# Varying a minibinder against a Salmonella secreted protein

The target was a secreted protein from Salmonella enterica.

Target sequence: MTLRYPALLTPLLMMFAFSVHGEPPLPQDVQHFLSNAEMCQHLAGEWDSSLPEEDKKDIEKGINTWCPPAKKALPGLREKYKENKEIIKKLSEYDF

Starting minibinder: SAMAEFIGALSEEYREQLIQALRVLREVLENAPDDLYLIVRSYRAIRDLLHKAYREEGDEIGYTKEDFDKVLREYRRAFMNGKLLEFVKEVLQ

Computed backbone of the complex, before any changes:
Amino acid sequence: MTLRYPALLTPLLMMFAFSVHGEPPLPQDVQHFLSNAEMCQHLAGEWDSSLPEEDKKDIEKGINTWCPPAKKALPGLREKYKENKEIIKKLSEYDF
Amino acid sequence: SAMAEFIGALSEEYREQLIQALRVLREVLENAPDDLYLIVRSYRAIRDLLHKAYREEGDEIGYTKEDFDKVLREYRRAFMNGKLLEFVKEVLQ
Repeated sequence: MTLRYPALLTPLLMMFAFSVHGEPPLPQDVQHFLSNAEMCQHLAGEWDSSLPEEDKKDIEKGINTWCPPAKKALPGLREKYKENKEIIKKLSEYDF
Repeated sequence: SAMAEFIGALSEEYREQLIQALRVLREVLENAPDDLYLIVRSYRAIRDLLHKAYREEGDEIGYTKEDFDKVLREYRRAFMNGKLLEFVKEVLQ
């Protein structure tokens, strides 16, 4: 799906530069992984022992939703795409 | 919303940056609702800017950590409950 924003969009341009480099879109299995891994990494980074209990509970629920599928998929994706330097670089952004 | 109130209390510089980032997130949600990678990065950029604004101006505008925790909680809950677009529209009114 192509994003079209008439008025632009400096922050969006930076995001597009990440994802669009000219590009074929990433394979669907990699895109699905990146979705889960981004949410997982974000929520793990939000965790802090000093947060109120209700915020910690919310974040833990999200971690338990988004992290397991990313963790399970990562080794197979590294092997499948081991000769694709761009994909391997993206996978390396996540340290499960 | 707690986010609308917080943004309204900030300096014009932060208020303008946050409103602009929220407009971008609205456009992402409207035009690419299934692209969770892009949505999460847009969501996180706003969260980071909220933290920066709170760190630099929170004391001056009288916001406690509890007040700011509520801002972040409402934003996270809107996202996790599938209500992020409605939430962003409400903040942007």

All structures and binding changes described here were computed predictions, with nothing measured in the lab.

## Helices 3 and 4 against the target's Glu38 to Glu46

The first mutant paired A21G with R41K, and the result was a large predicted gain in binding over the starting design. In binder helix 3, Lys41 did what arginine had done, lying against the target's Glu38 and forming salt bridges with Glu38 and Glu93. Position 21, in helix 2, made no consistent target contact before or after.

The binder shifted, bringing its Met80 against the target's Asp58 and Ile59, but the edited residues' own contacts did not explain the gain. Both edits were carried forward in the reference, the best design so far and the basis for each new mutant.

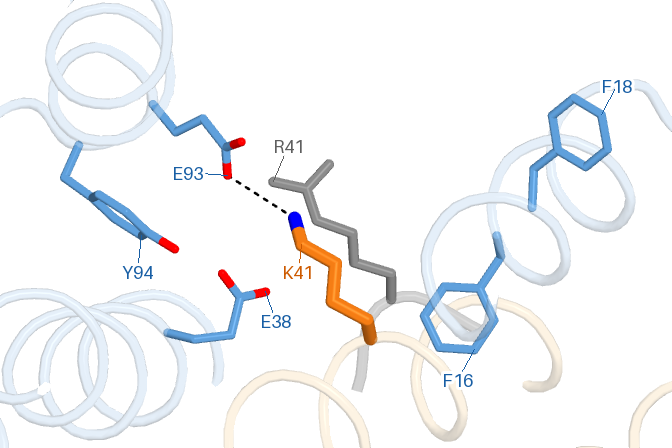
R41K near the target's Glu38 and Glu93, with the old side chain gray, the new one orange and target residues blue. Each close-up shows one of several predicted models, with close polar atoms joined by dashes; some don't hold up in repeat predictions, and the text doesn't count them.

Consider F79T, which sharply lowered predicted affinity relative to the reference. Phe79, in binder helix 4, had rested on the target's Met39, which threonine only grazed. An aromatic ring offers methionine a broad nonpolar surface, and the shorter side chain probably could not replace it.

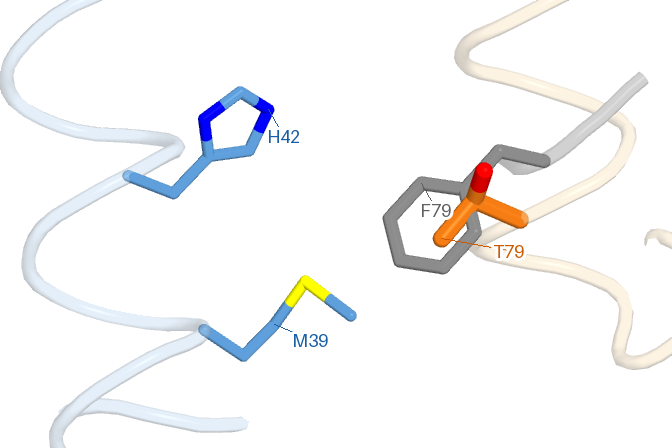
F79T beside the target's Met39 and His42.

Carrying L38F and R47K, the binder was severely impaired in modelled binding. In helix 3, Lys47 kept the salt bridge to the target's Glu46 and added contact with its His42, while position 38 stayed off the interface. Elsewhere, salt bridges from the binder's Lys41 and Arg77 were lost as it shifted. That may have mattered, though neither edit could be blamed alone.

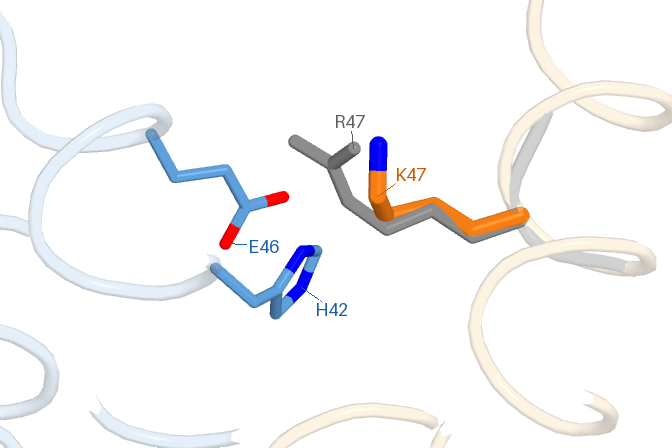
R47K near the target's His42 and Glu46, with the old binder overlaid on the new pose.

With L38F and S42L together, predicted binding suffered. Neither helix 3 position had steadily touched the target before; now both met its Phe16, and the new phenylalanine also reached its Ser19. However, polar links to the target's His42, Glu46 and Glu93 disappeared, suggesting that the added nonpolar contact was a poor trade.

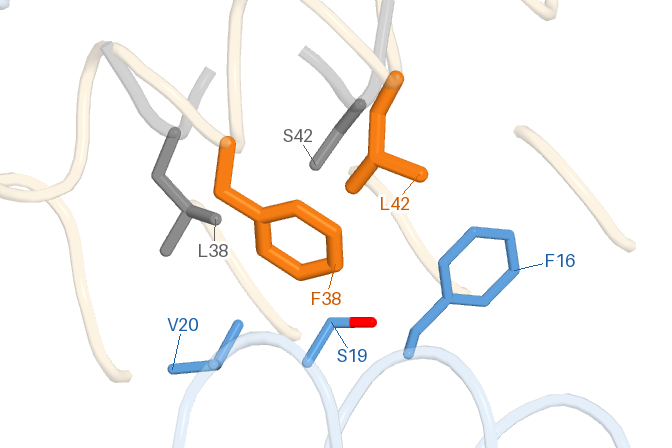
L38F and S42L with the target's Phe16, Ser19 and Val20.

## Helix 4 and the surface around the target's His42

Here's the takeaway for R77N: predicted binding deteriorated badly. Arg77, in binder helix 4, had formed a salt bridge with the target's Asp55. The mutant could not be placed reliably on the target, so its contacts were unknown, but a short, neutral asparagine would be unable to supply that charge pairing.

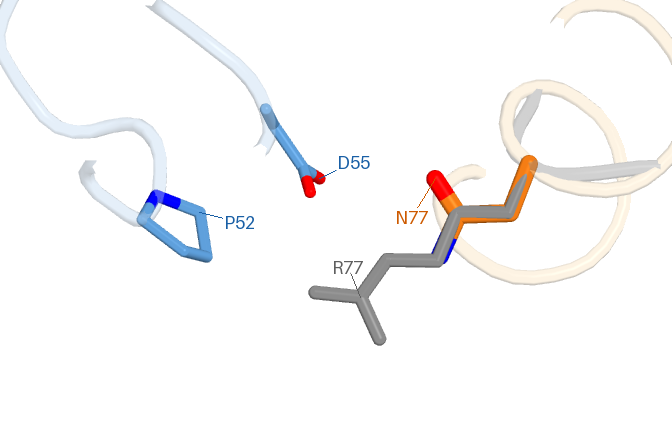
R77N near the target's Pro52 and Asp55, with the mutant overlaid on the earlier design's pose.

For D48N with F79E, the computed result was a large loss of binding relative to the reference. No dependable bound arrangement emerged. The binder's Asp48, in helix 3, had made no steady contact, whereas its Phe79 had lain against the target's Met39. A charged glutamate seemed a poor partner for methionine, although the two edits were not separated.

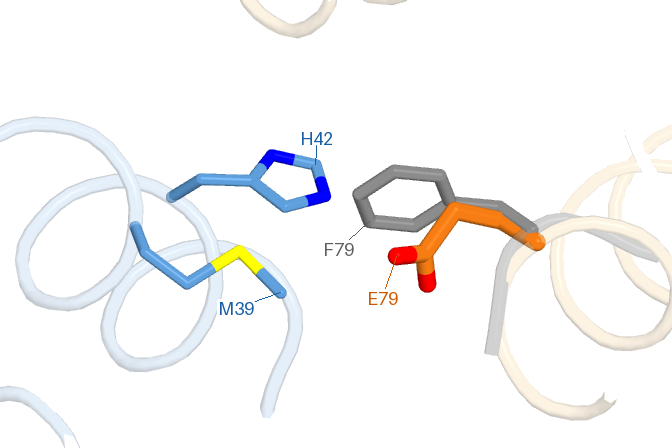
F79E beside the target's Met39 and His42, with the mutant overlaid on the earlier design's pose.

Consider S42Y with R44G: expected affinity fell below that of the reference. The binder's Arg44, in helix 3, had both pressed against and hydrogen-bonded to the target's His42, which glycine scarcely reached. The new tyrosine, like the serine, found no lasting partner. Removing the side chain at position 44 was a plausible cause, and glycine also tends to destabilize helices.

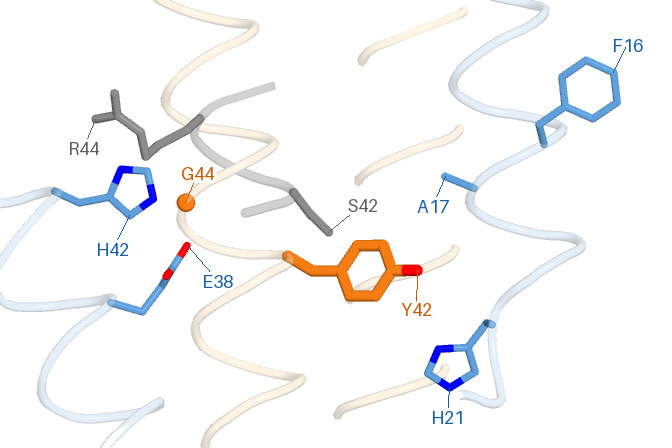
S42Y and R44G with target residues including Phe16, Glu38 and His42.

Carrying F79N, the binder was predicted to bind far more weakly than the reference. Asparagine only brushed the target's Met39, where the ring had packed. Together with the threonine and glutamate mutants, this suggested that binder position 79 needed nonpolar bulk.

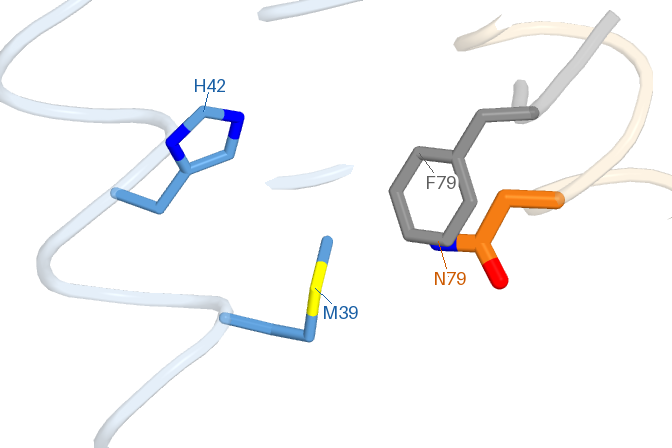
F79N beside the target's Met39 and His42.

As for R76I, modelled binding suffered greatly. Arg76, in binder helix 4, had paired with the target's Asp55, and the isoleucine mutant had no trustworthy placement. As at neighboring position 77, a long, positive side chain appeared important opposite this acidic stretch.

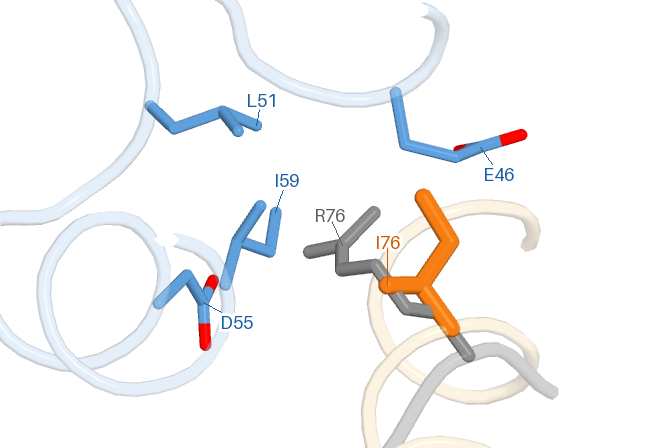
R76I with the target's Glu46, Leu51, Asp55 and Ile59.

The takeaway for L72M was that predicted binding improved. Neither leucine nor methionine at this helix 4 position consistently touched the target, so direct contact offered no explanation. The binder shifted and its Phe79 gained contact with the target's His42, possibly an indirect effect of repacking. L72M joined A21G and R41K in the reference.

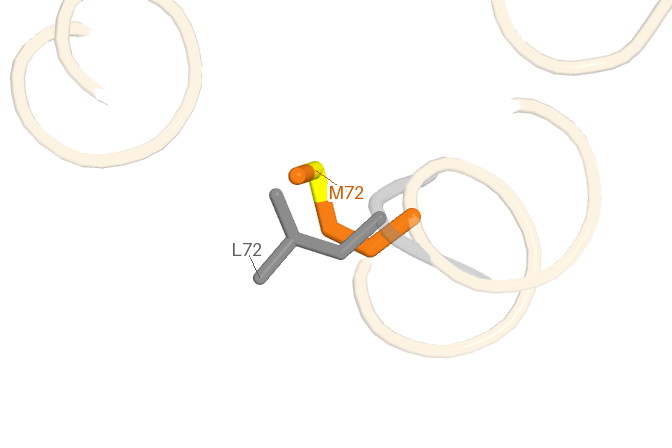
L72M, with no target residue close enough to be drawn.

## Helix 3 opposite the target's Glu38 and His42

When R44I was examined, the result was approximate parity with the reference in predicted binding. The binder sat differently, with Ile44 against the target's Glu38, Met39 and His42. That broader packing may have offset the loss of arginine's hydrogen bond to the histidine, something glycine could not have offered. The reference kept Arg44.

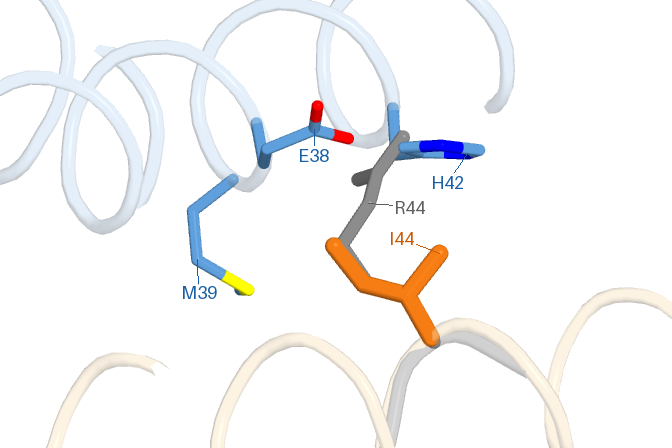
R44I with the target's Glu38, Met39 and His42, with the old binder overlaid on the new pose.

Consider K41R, which left computed affinity about where it was. The restored arginine formed the same salt bridges as lysine, to the target's Glu38 and Glu93, so either positive residue seemed adequate. This hinted that A21G had mattered in the first mutant, although L72M was now present too. Lys41 stayed in the reference.

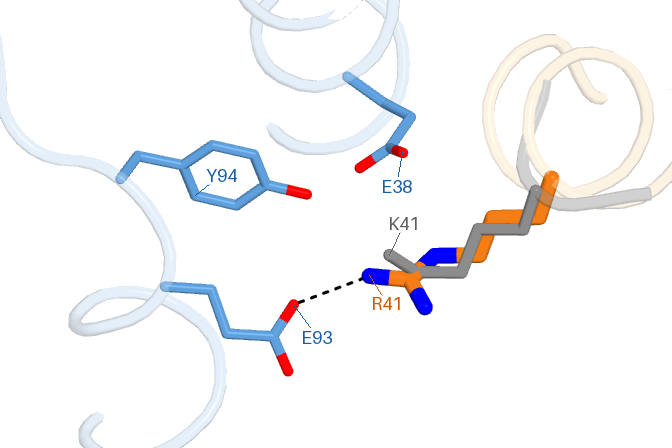
K41R near the target's Glu38, Glu93 and Tyr94.

Carrying K41E and R47S, the binder was impaired in predicted binding. Its Glu41 placed a negative charge beside the target's Glu38, where lysine had made a salt bridge. Its Ser47 lost the bridge to the target's Glu46 and only skimmed His42 on the same target helix. Charge repulsion probably contributed, but the share due to each edit was unknown.

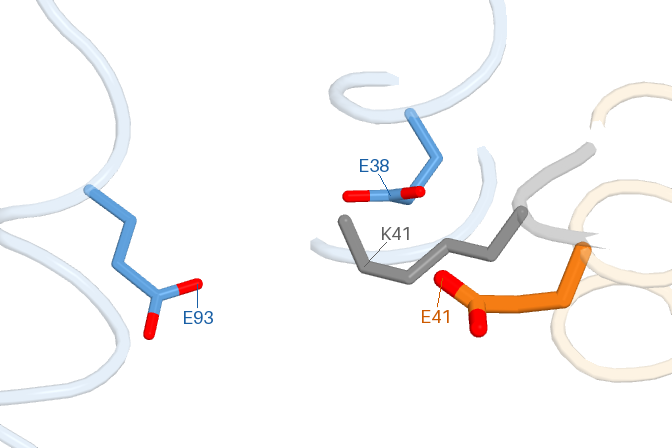
K41E near the target's Glu38 and Glu93.

In the case of Y43I, expected binding suffered heavily. The binder's Tyr43 had leaned on the target's His42, which isoleucine hardly touched. A flat aromatic ring can fit closely against histidine, and the shorter, branched replacement apparently lacked the reach or shape despite being hydrophobic.

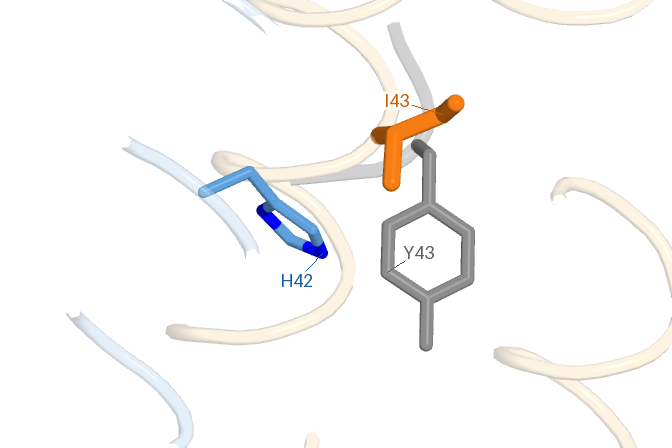
Y43I beside the target's His42.

## Along the target helix from Gln31 to Glu46

Here's the takeaway for Y37F with K41H: modelled binding deteriorated sharply. Without its hydroxyl, binder residue 37 lost a hydrogen bond to the target's Glu93, and it also parted from the target's Leu34. Histidine, usually uncharged, kept neither of lysine's salt bridges. Both helix 3 residues still touched the target's Glu38, so the missing polar interactions were a likely, though shared, cause.

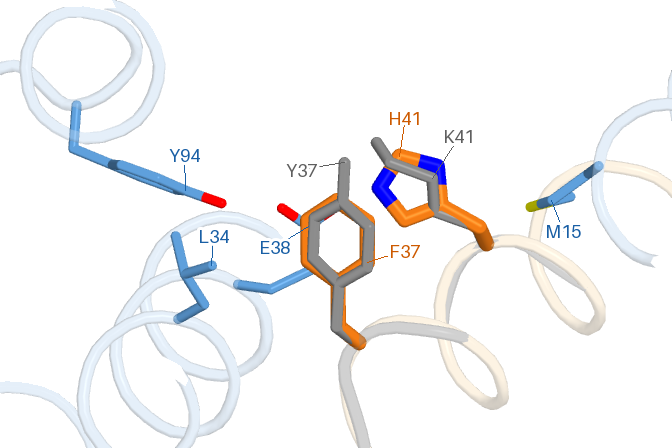
Y37F and K41H near the target's Leu34, Glu38 and Tyr94, with the old binder overlaid on the new pose.

For L36Q with M80Q, the result was a large predicted loss of binding. The binder's Leu36, in helix 3, had nestled against the target's Ser35, Met39 and Trp66, and glutamine kept only the serine contact. In helix 4, Met80 had covered the target's Leu43, Asp58 and Ile59, while its replacement just hydrogen-bonded to the Asp58 backbone. Losing hydrophobic packing at either site, or both, could account for the drop.

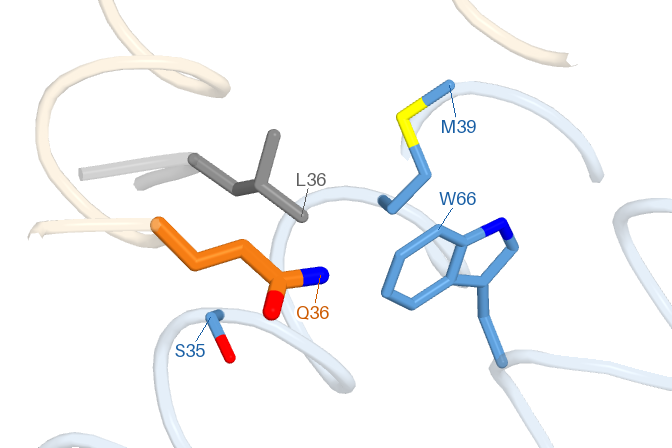
L36Q with the target's Ser35, Met39 and Trp66.

Consider R44I with R47A, which raised predicted affinity above that of the reference. The binder's Ile44 again replaced a hydrogen bond with packing across the target's Glu38, Met39 and His42. Its Ala47 gave up the salt bridge to the target's Glu46 and made only glancing contact with the histidine.

Because R44I alone had changed little, alanine appeared to help in this pairing, perhaps by giving helix 3 room to settle. In the shifted complex, the binder's Tyr37 reached the target's Gln31, and its Val40 met the target's Ser35. Both edits were kept.

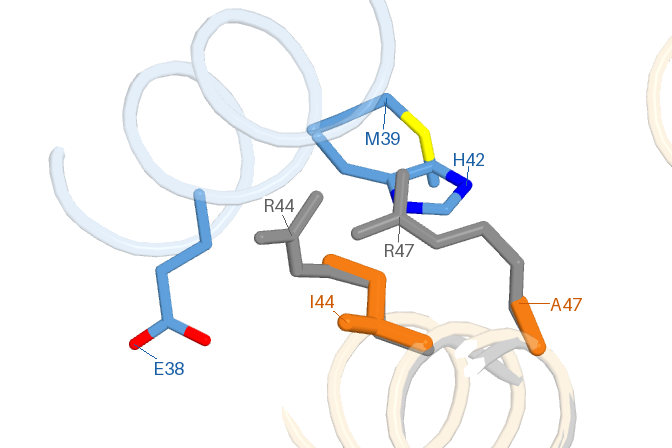
R44I and R47A near the target's Glu38, Met39 and His42, with the old binder overlaid on the new pose.

## The whole interface

The best design overall carried A21G, R41K, R44I, R47A and L72M, and was predicted to bind far better than the start, with a confidently modelled interface.

Final sequence: SAMAEFIGALSEEYREQLIQGLRVLREVLENAPDDLYLIVKSYIAIADLLHKAYREEGDEIGYTKEDFDKVMREYRRAFMNGKLLEFVKEVLQ

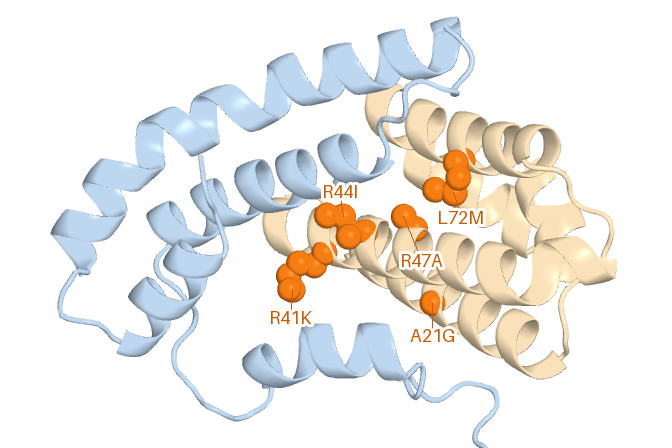
The final complex, with the target pale blue, the binder pale orange and side chains that differ from the start as orange spheres.

The predictions favored nonpolar packing around the target's Met39, His42 and Trp66. On the binder, that meant aromatic rings at 43 and 79 and aliphatic side chains at 36, 40 and 44, flanked by Tyr37 and Met80. Isoleucine at 44 paid off when paired with a small alanine at 47. Away from the contact surface, methionine at 72 helped, and glycine at 21 may have too.

Around that core, the predictions favored positive binder residues: lysine or arginine at 41, and arginines at 76 and 77 facing the target's acidic Glu46, Glu54, Asp55 and Asp58. They argued against removing those arginines or replacing the rings at 43 and 79 with smaller or polar side chains. Less certainly, since the edits came in pairs, they also disfavored glutamate or histidine at 41, glycine at 44, glutamine at 36 and 80, and extra bulk at 38 and 42.